Target, the U6 snRNA-associated Sm-like protein LSm5 from Heterotrichida: MAYEGGGSILPLKMLDKCIGQKVWLILRDDREFCGVLKGHDEYFNMVLQEVKEYELVENQRILTTRHSILLNGANILMIVPGSEPDYDS

Starting design, a 90-residue minibinder: MDDEILIMPEFELRNYLKAGGDEEEARKAIEEIIDALDKVYKKNPDRSLLKFIIRELREALRNGKFEEYYKDGKFVNFFEEIEEKYRKSQ

The site centered on the target strand running from L77 to P81. The binder's N-terminal segment lay along it, with binder L6 and M8 making backbone hydrogen bonds to target I79 and L77 and their side chains reaching target M14, L15 and F44. The binder's second helix covered target W24, I26, M78 and V80, a nonpolar patch bordered by charged residues. All structures and changes in binding described here were computed, not measured.

The first variant, P9N/E12W, changed two residues in the binder's first helix, neither in steady contact with the target. The prediction was that if this pair was introduced, binding would stay about the same. In a shifted pose, binder N9 hydrogen-bonded to the backbones of target G73, I76 and L77, while W12 lay against target R28, A74 and L77. The added contacts brought no evident advantage, and the starting design remained the running best.

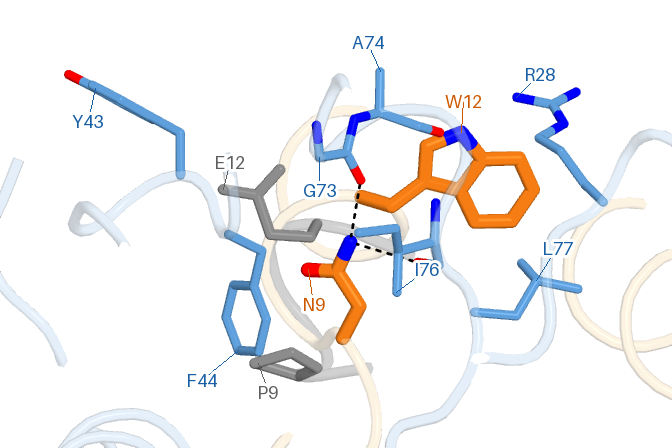
P9N/E12W near target R28, F44, G73, A74, I76 and L77, with old side chains in gray, new ones in orange and target residues in blue. The close-ups each come from a single predicted structure, whose polar contacts are dashed; only those that persist from model to model count as bonds in the text.

In E32D/L37I/N44L, binder L37 had rested on target M78, while binder E32 had only grazed target R28 and L77, and binder N44 target S83. After these mutations, the binder was predicted to bind more loosely. It could not be placed reliably on the target, and the loss could not be assigned to any one change.

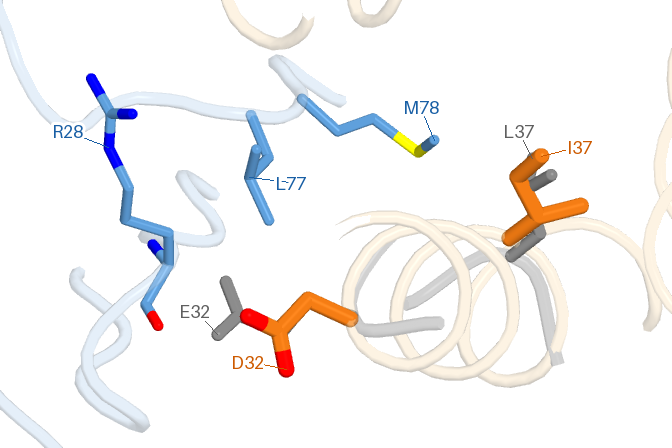
E32D and L37I beside target R28, L77 and M78.

L6H replaced the loop leucine nestled against target M14, L15 and I79. Calculations indicated that it disfavored complex formation, and no dependable pose emerged. A polar imidazole ring probably suited this greasy pocket poorly.

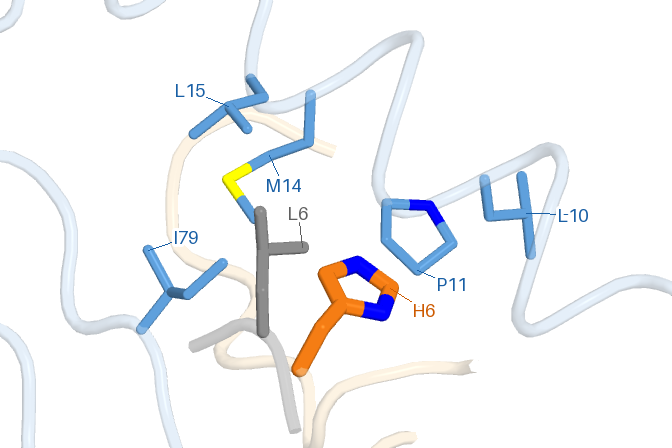
L6H among target L10, P11, M14, L15 and I79.

L37H/K39N altered the second helix, where the leucine touched target M78 and the lysine formed a salt bridge with target E32. Given these mutations, predicted binding dropped. The arrangement of the complex became uncertain, so either the loss of a nonpolar side chain or the loss of the charge pair could have been responsible.

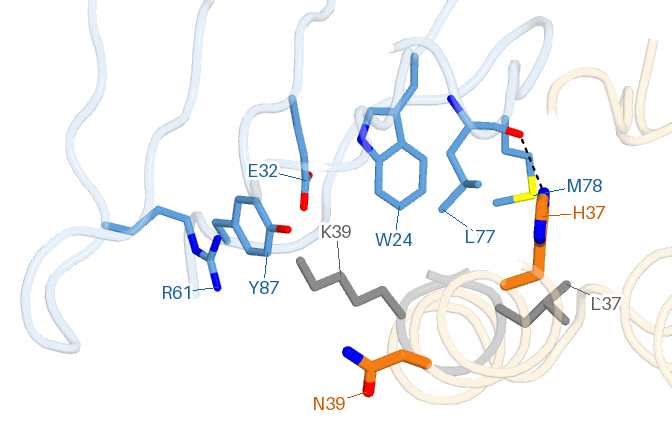
L37H/K39N with target W24, E32, R61 and M78.

K43L changed a second-helix lysine that lay against target W24 and D86. The expected effect was that binding became neither stronger nor weaker. The pose shifted, but leucine kept both neighbors and added target P85, suggesting that a hydrocarbon chain could serve here without a charge. It was not carried forward.

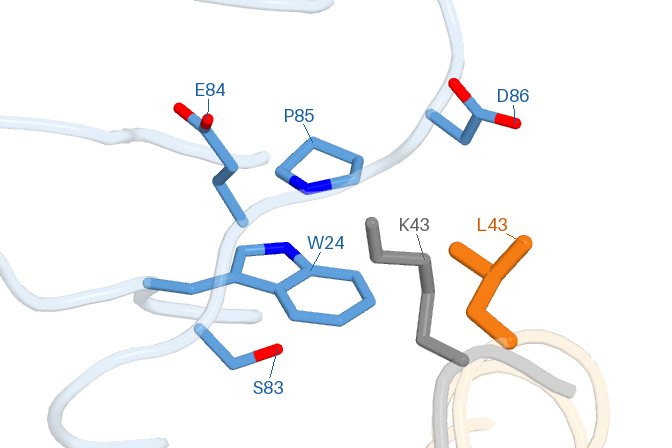
K43L near target W24, P85 and D86.

P9M/L37H/V40W replaced a proline with no steady partner, the leucine on target M78, and a second-helix valine seated on target W24, M78 and V80. In terms of binding, the variant was predicted to be impaired. No trustworthy pose was found. Tryptophan may have crowded the valine's seat, though histidine at binder position 37 was also a suspect, having now appeared in two variants that fared worse.

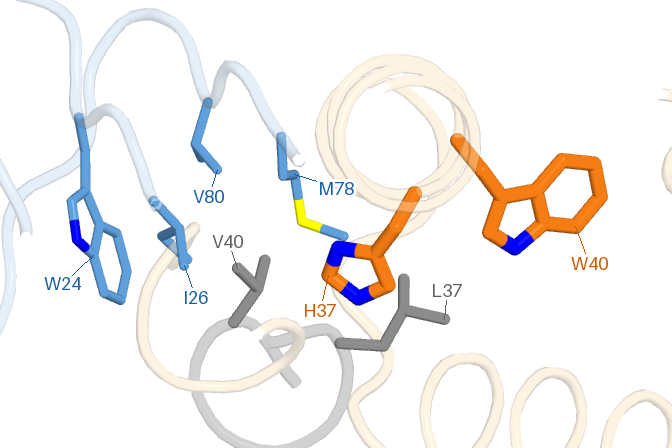
V40W and L37H, laid onto the earlier design's pose, with target W24, I26, M78 and V80.

A36G removed the second-helix methyl group that touched target I26. If this mutation was introduced, binding was expected to stay about the same. Glycine only brushed target I26 and M78, and binder I5 lost its contact with target M78, so these contacts apparently contributed little. The starting design was still the running best.

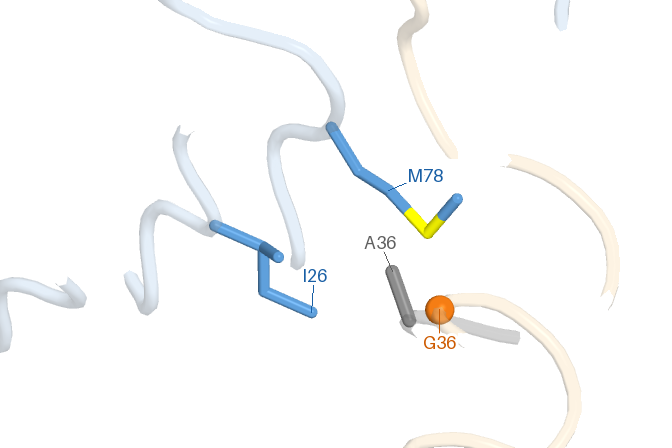
A36G opposite target I26 and M78.

L6M/E12H changed the leucine against target M14, L15 and I79, together with the first-helix glutamate that had no steady partner. After these mutations, the binder was predicted to bind tighter, and the variant became the running best. Binder M6 made only glancing contact with target I9, M78 and I79, while H12 settled against target R28. The histidine had gained a partner, but this pair alone could not show which mutation mattered.

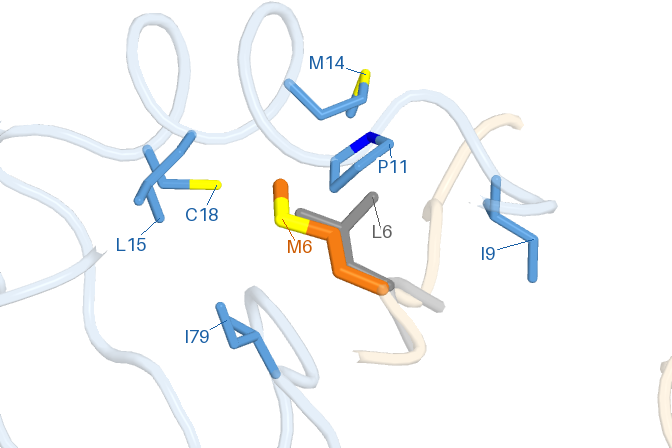
L6M among target I9, M14, L15, C18 and I79.

M6L restored leucine in place of that lightly engaged methionine, leaving binder H12 in place. Calculations indicated that it was neutral toward complex formation. Leucine contacted target L10, L15 and I79 and made the backbone hydrogen bond to I79. Since either side chain served, E12H was the likely source of the preceding gain. The running best kept M6.

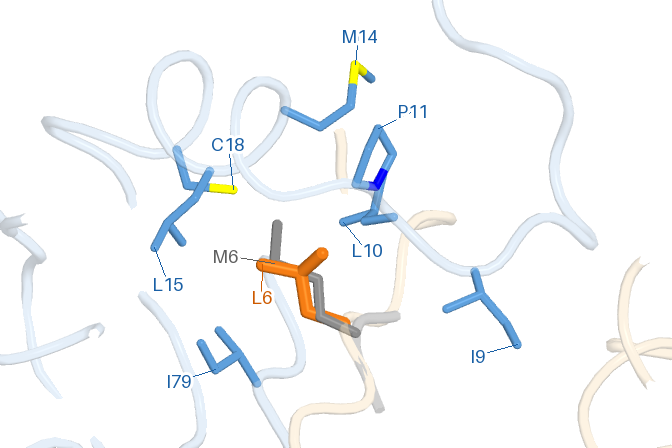
M6L among target L10, M14, L15 and I79.

I7V shortened a loop residue that skimmed target S8, I9, L77 and M78. Given this mutation, modelled binding stayed level. Valine still brushed target L77 and M78, and binder A36 picked up target L77. The lost methyl group had probably done little, and the mutation was not retained.

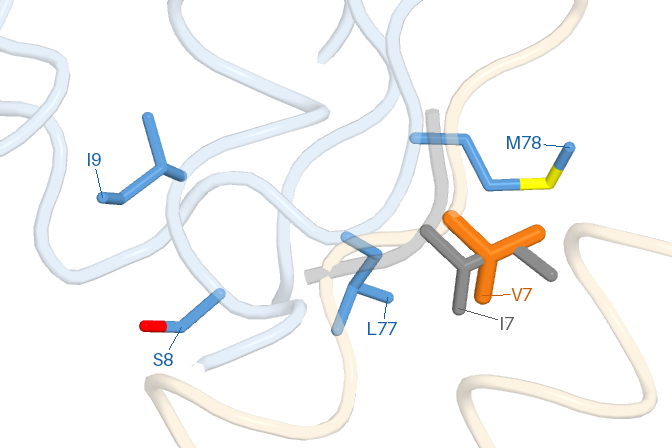
I7V beside target S8, I9, L77 and M78.

A29L enlarged a second-helix alanine that had no lasting contact with the target. The predicted effect was stronger binding, and the mutation joined the running best. Leucine reached target R28. Arginine has a hydrocarbon stem below its charged tip, so the longer side chain plausibly added nonpolar packing at the rim of the site.

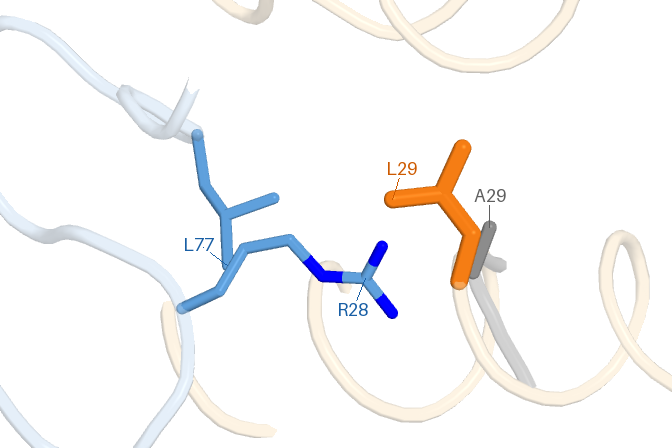
A29L with target R28 and L77.

In E4V/M6I/Y16E, binder E4 had touched target M14, M6 had packed and backbone-bonded with target I79, and Y16 in the first helix had hydrogen-bonded to target R28. In predicted binding, the variant was unchanged, and it was set aside. The pose shifted, with binder V4 still on target M14, I6 against target A2, M14, L15 and I79, and E16 in a salt bridge with target R28. Each replacement may have done a comparable job, or gains and losses may have canceled.

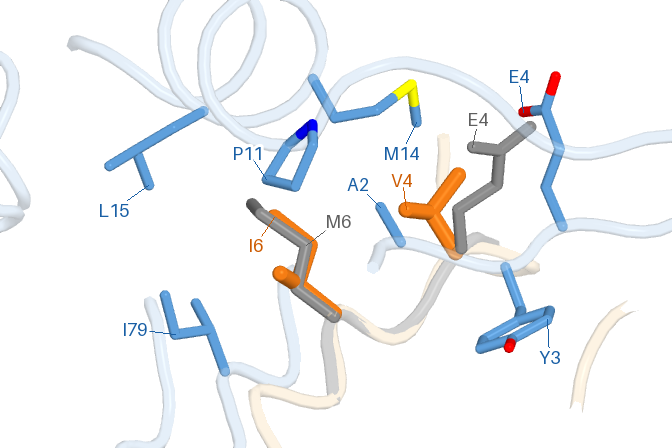
M6I and E4V near target A2, M14, L15 and I79.

E83I replaced a glutamate in the binder's fifth helix that only grazed target S8 and I9. The prediction was that if it was introduced, binding would weaken greatly. The pose moved, and isoleucine found no steady partner. The contacts did not explain so large a loss, though an effect on the binder's own fold or charge was possible.

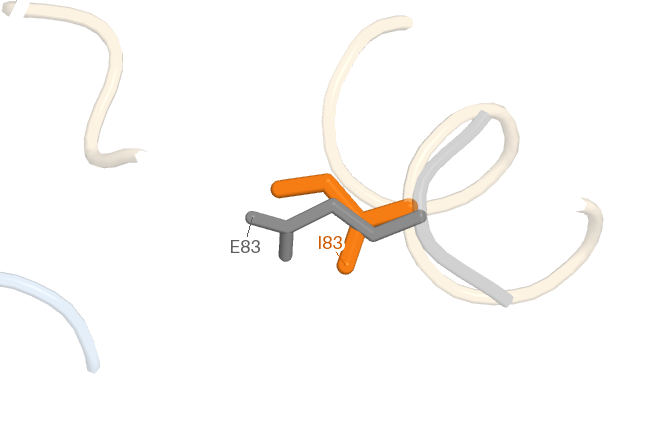
E83I, with the old binder laid onto the new pose and no target residue close enough to draw.

E10Q/L37V changed an unengaged first-helix glutamate and the leucine on target M78. After these mutations, the binder was expected to bind as before, and neither was kept. Binder Q10 just reached target M1 and V37 stayed on target M78, while binder I7 gained target M78 and K39 gained target W24. A smaller nonpolar residue thus seemed acceptable at position 37, a reason not to blame L37I alone for the earlier loss.

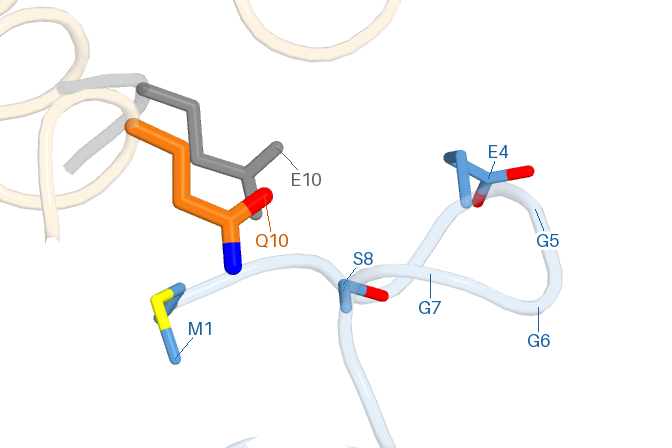
E10Q near target M1 and E4 through S8.

P9G replaced the proline near the start of the first helix, which had no steady target contact. Calculations indicated that it favored complex formation, and it was carried into the running best. The pose shifted, binder G9 formed a backbone hydrogen bond with target L77, and binder M8 gained target I79. Proline lacks an amide hydrogen, so replacing it plausibly extended the pairing along the target strand. Binder N9 had also made this bond, without a net gain, so glycine's size or flexibility, or the different neighboring mutations, may have mattered too.

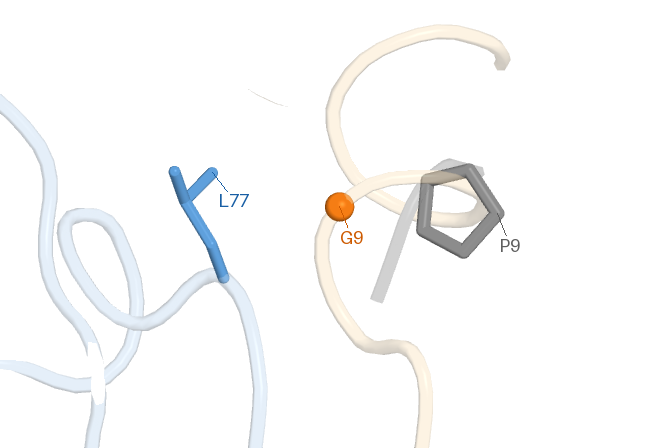
P9G beside target L77.

L37K put a lysine in place of the leucine resting on target M78. Given this mutation, predicted binding dropped sharply. Lysine still touched target M78, but binder L29 and E32 both lost their packing against target R28. A charge was probably costly on this nonpolar patch and may have disturbed the seating of the second helix.

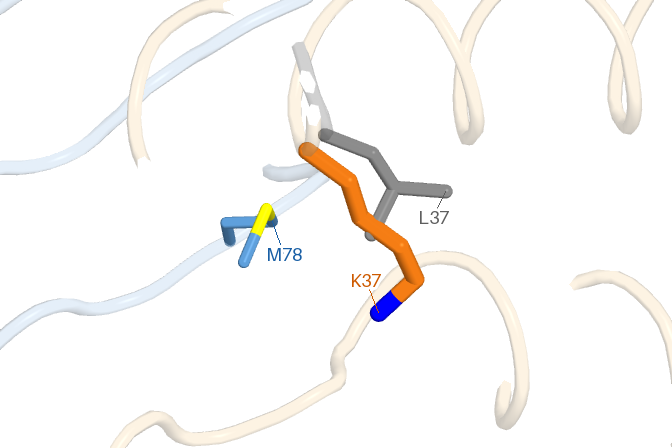
L37K beside target M78.

D2K reversed the charge of an N-terminal loop residue with no steady partner. The computed effect was much weaker binding. In a shifted pose, lysine brushed target P81, binder F11 met target Y43 and F44, and binder L37 met target I26. However, binder I5 left target V80, and the hydrogen bonds from binder G9 to target L77 and from H12 to target G73 disappeared. Those losses probably outweighed the new packing, although the contacts did not reveal why the pose moved.

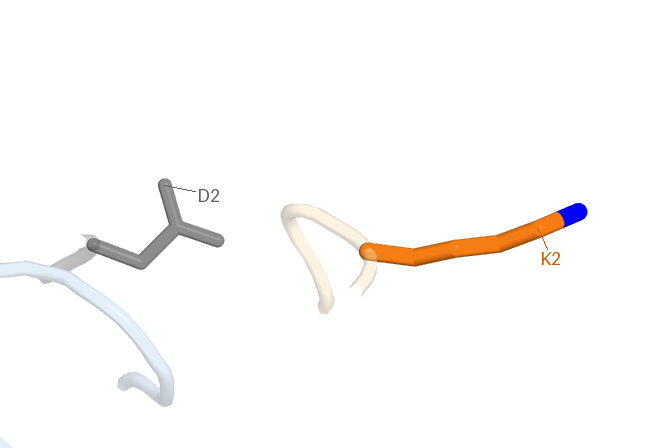
D2K, with the old binder laid onto the new pose and no target residue near enough to show.

In M8L/N44H/L49F, binder M8 had lain against target F44, I76, L77 and I79, whereas binder N44, in a loop, and L49, in the third helix, had no steady partners. In terms of binding, the variant was predicted to be improved, and it became the running best. Binder L8 kept target F44, I76 and I79 and the backbone bond to L77. Binder H44 hydrogen-bonded to target S83, while F49 stayed off the interface. The new bond, the leucine's fit or an effect within the binder could each have contributed.

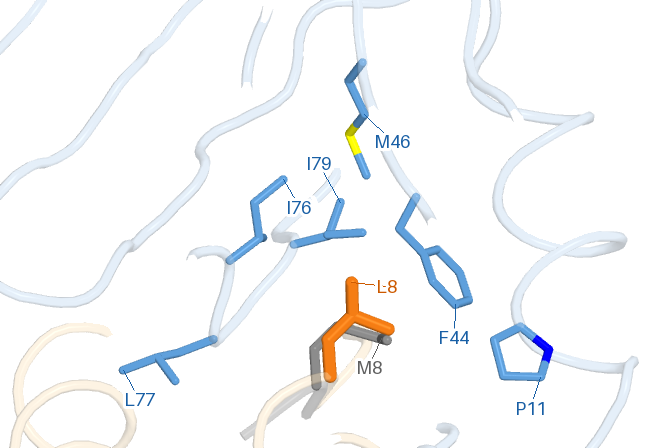
M8L among target F44, M46, I76, L77 and I79.

E4V, this time alone, replaced the loop glutamate lying on target M14. If it was introduced, binding was expected to stay about the same. Valine kept that contact, which apparently needed no charge, and the running best retained its glutamate.

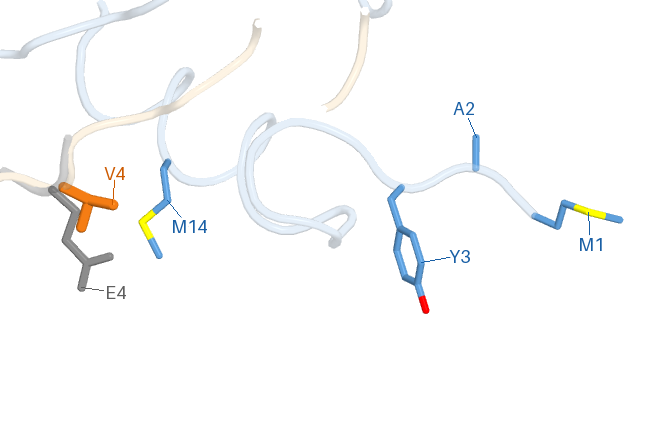
E4V near target M1, A2, Y3 and M14.

The best design overall carried L6M/M8L/P9G/E12H/A29L/N44H/L49F. It had a confidently modelled interface and was predicted to bind far better than the starting design.

Its sequence: MDDEIMILGEFHLRNYLKAGGDEEEARKLIEEIIDALDKVYKKHPDRSFLKFIIRELREALRNGKFEEYYKDGKFVNFFEEIEEKYRKSQ

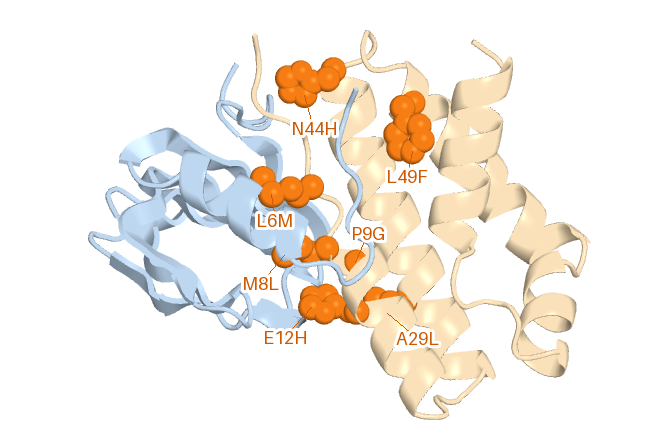
The whole final complex, with the target in pale blue, the binder in pale orange and side chains that differ from the start as orange spheres.

Taken together, the predictions favored a binder whose backbone paired with target I79 and L77 through positions 6, 8 and 9. That meant a nonpolar side chain at 6, leucine or methionine at 8, and glycine in preference to proline at 9. Histidine was favored at binder position 12, where it ultimately hydrogen-bonded to the backbones of target G73 and I76. Along the second helix, the predictions favored leucine at 29 against target R28 and modestly sized nonpolar residues at 37 and 40 over the patch around target M78. At the rim, binder K39 paired with target D30 and E32, K43 with target D86, and H44 with target S83, though none of these was shown to be essential.

Binder positions 4, 7, 36 and 43 tolerated the replacements tried. The predictions argued against histidine at 6, lysine and possibly histidine at 37, and, less certainly, a bulky ring at 40. They also favored keeping the binder's acidic D2 and E83, where the replacements tried were very costly even though neither residue had much direct contact with the target.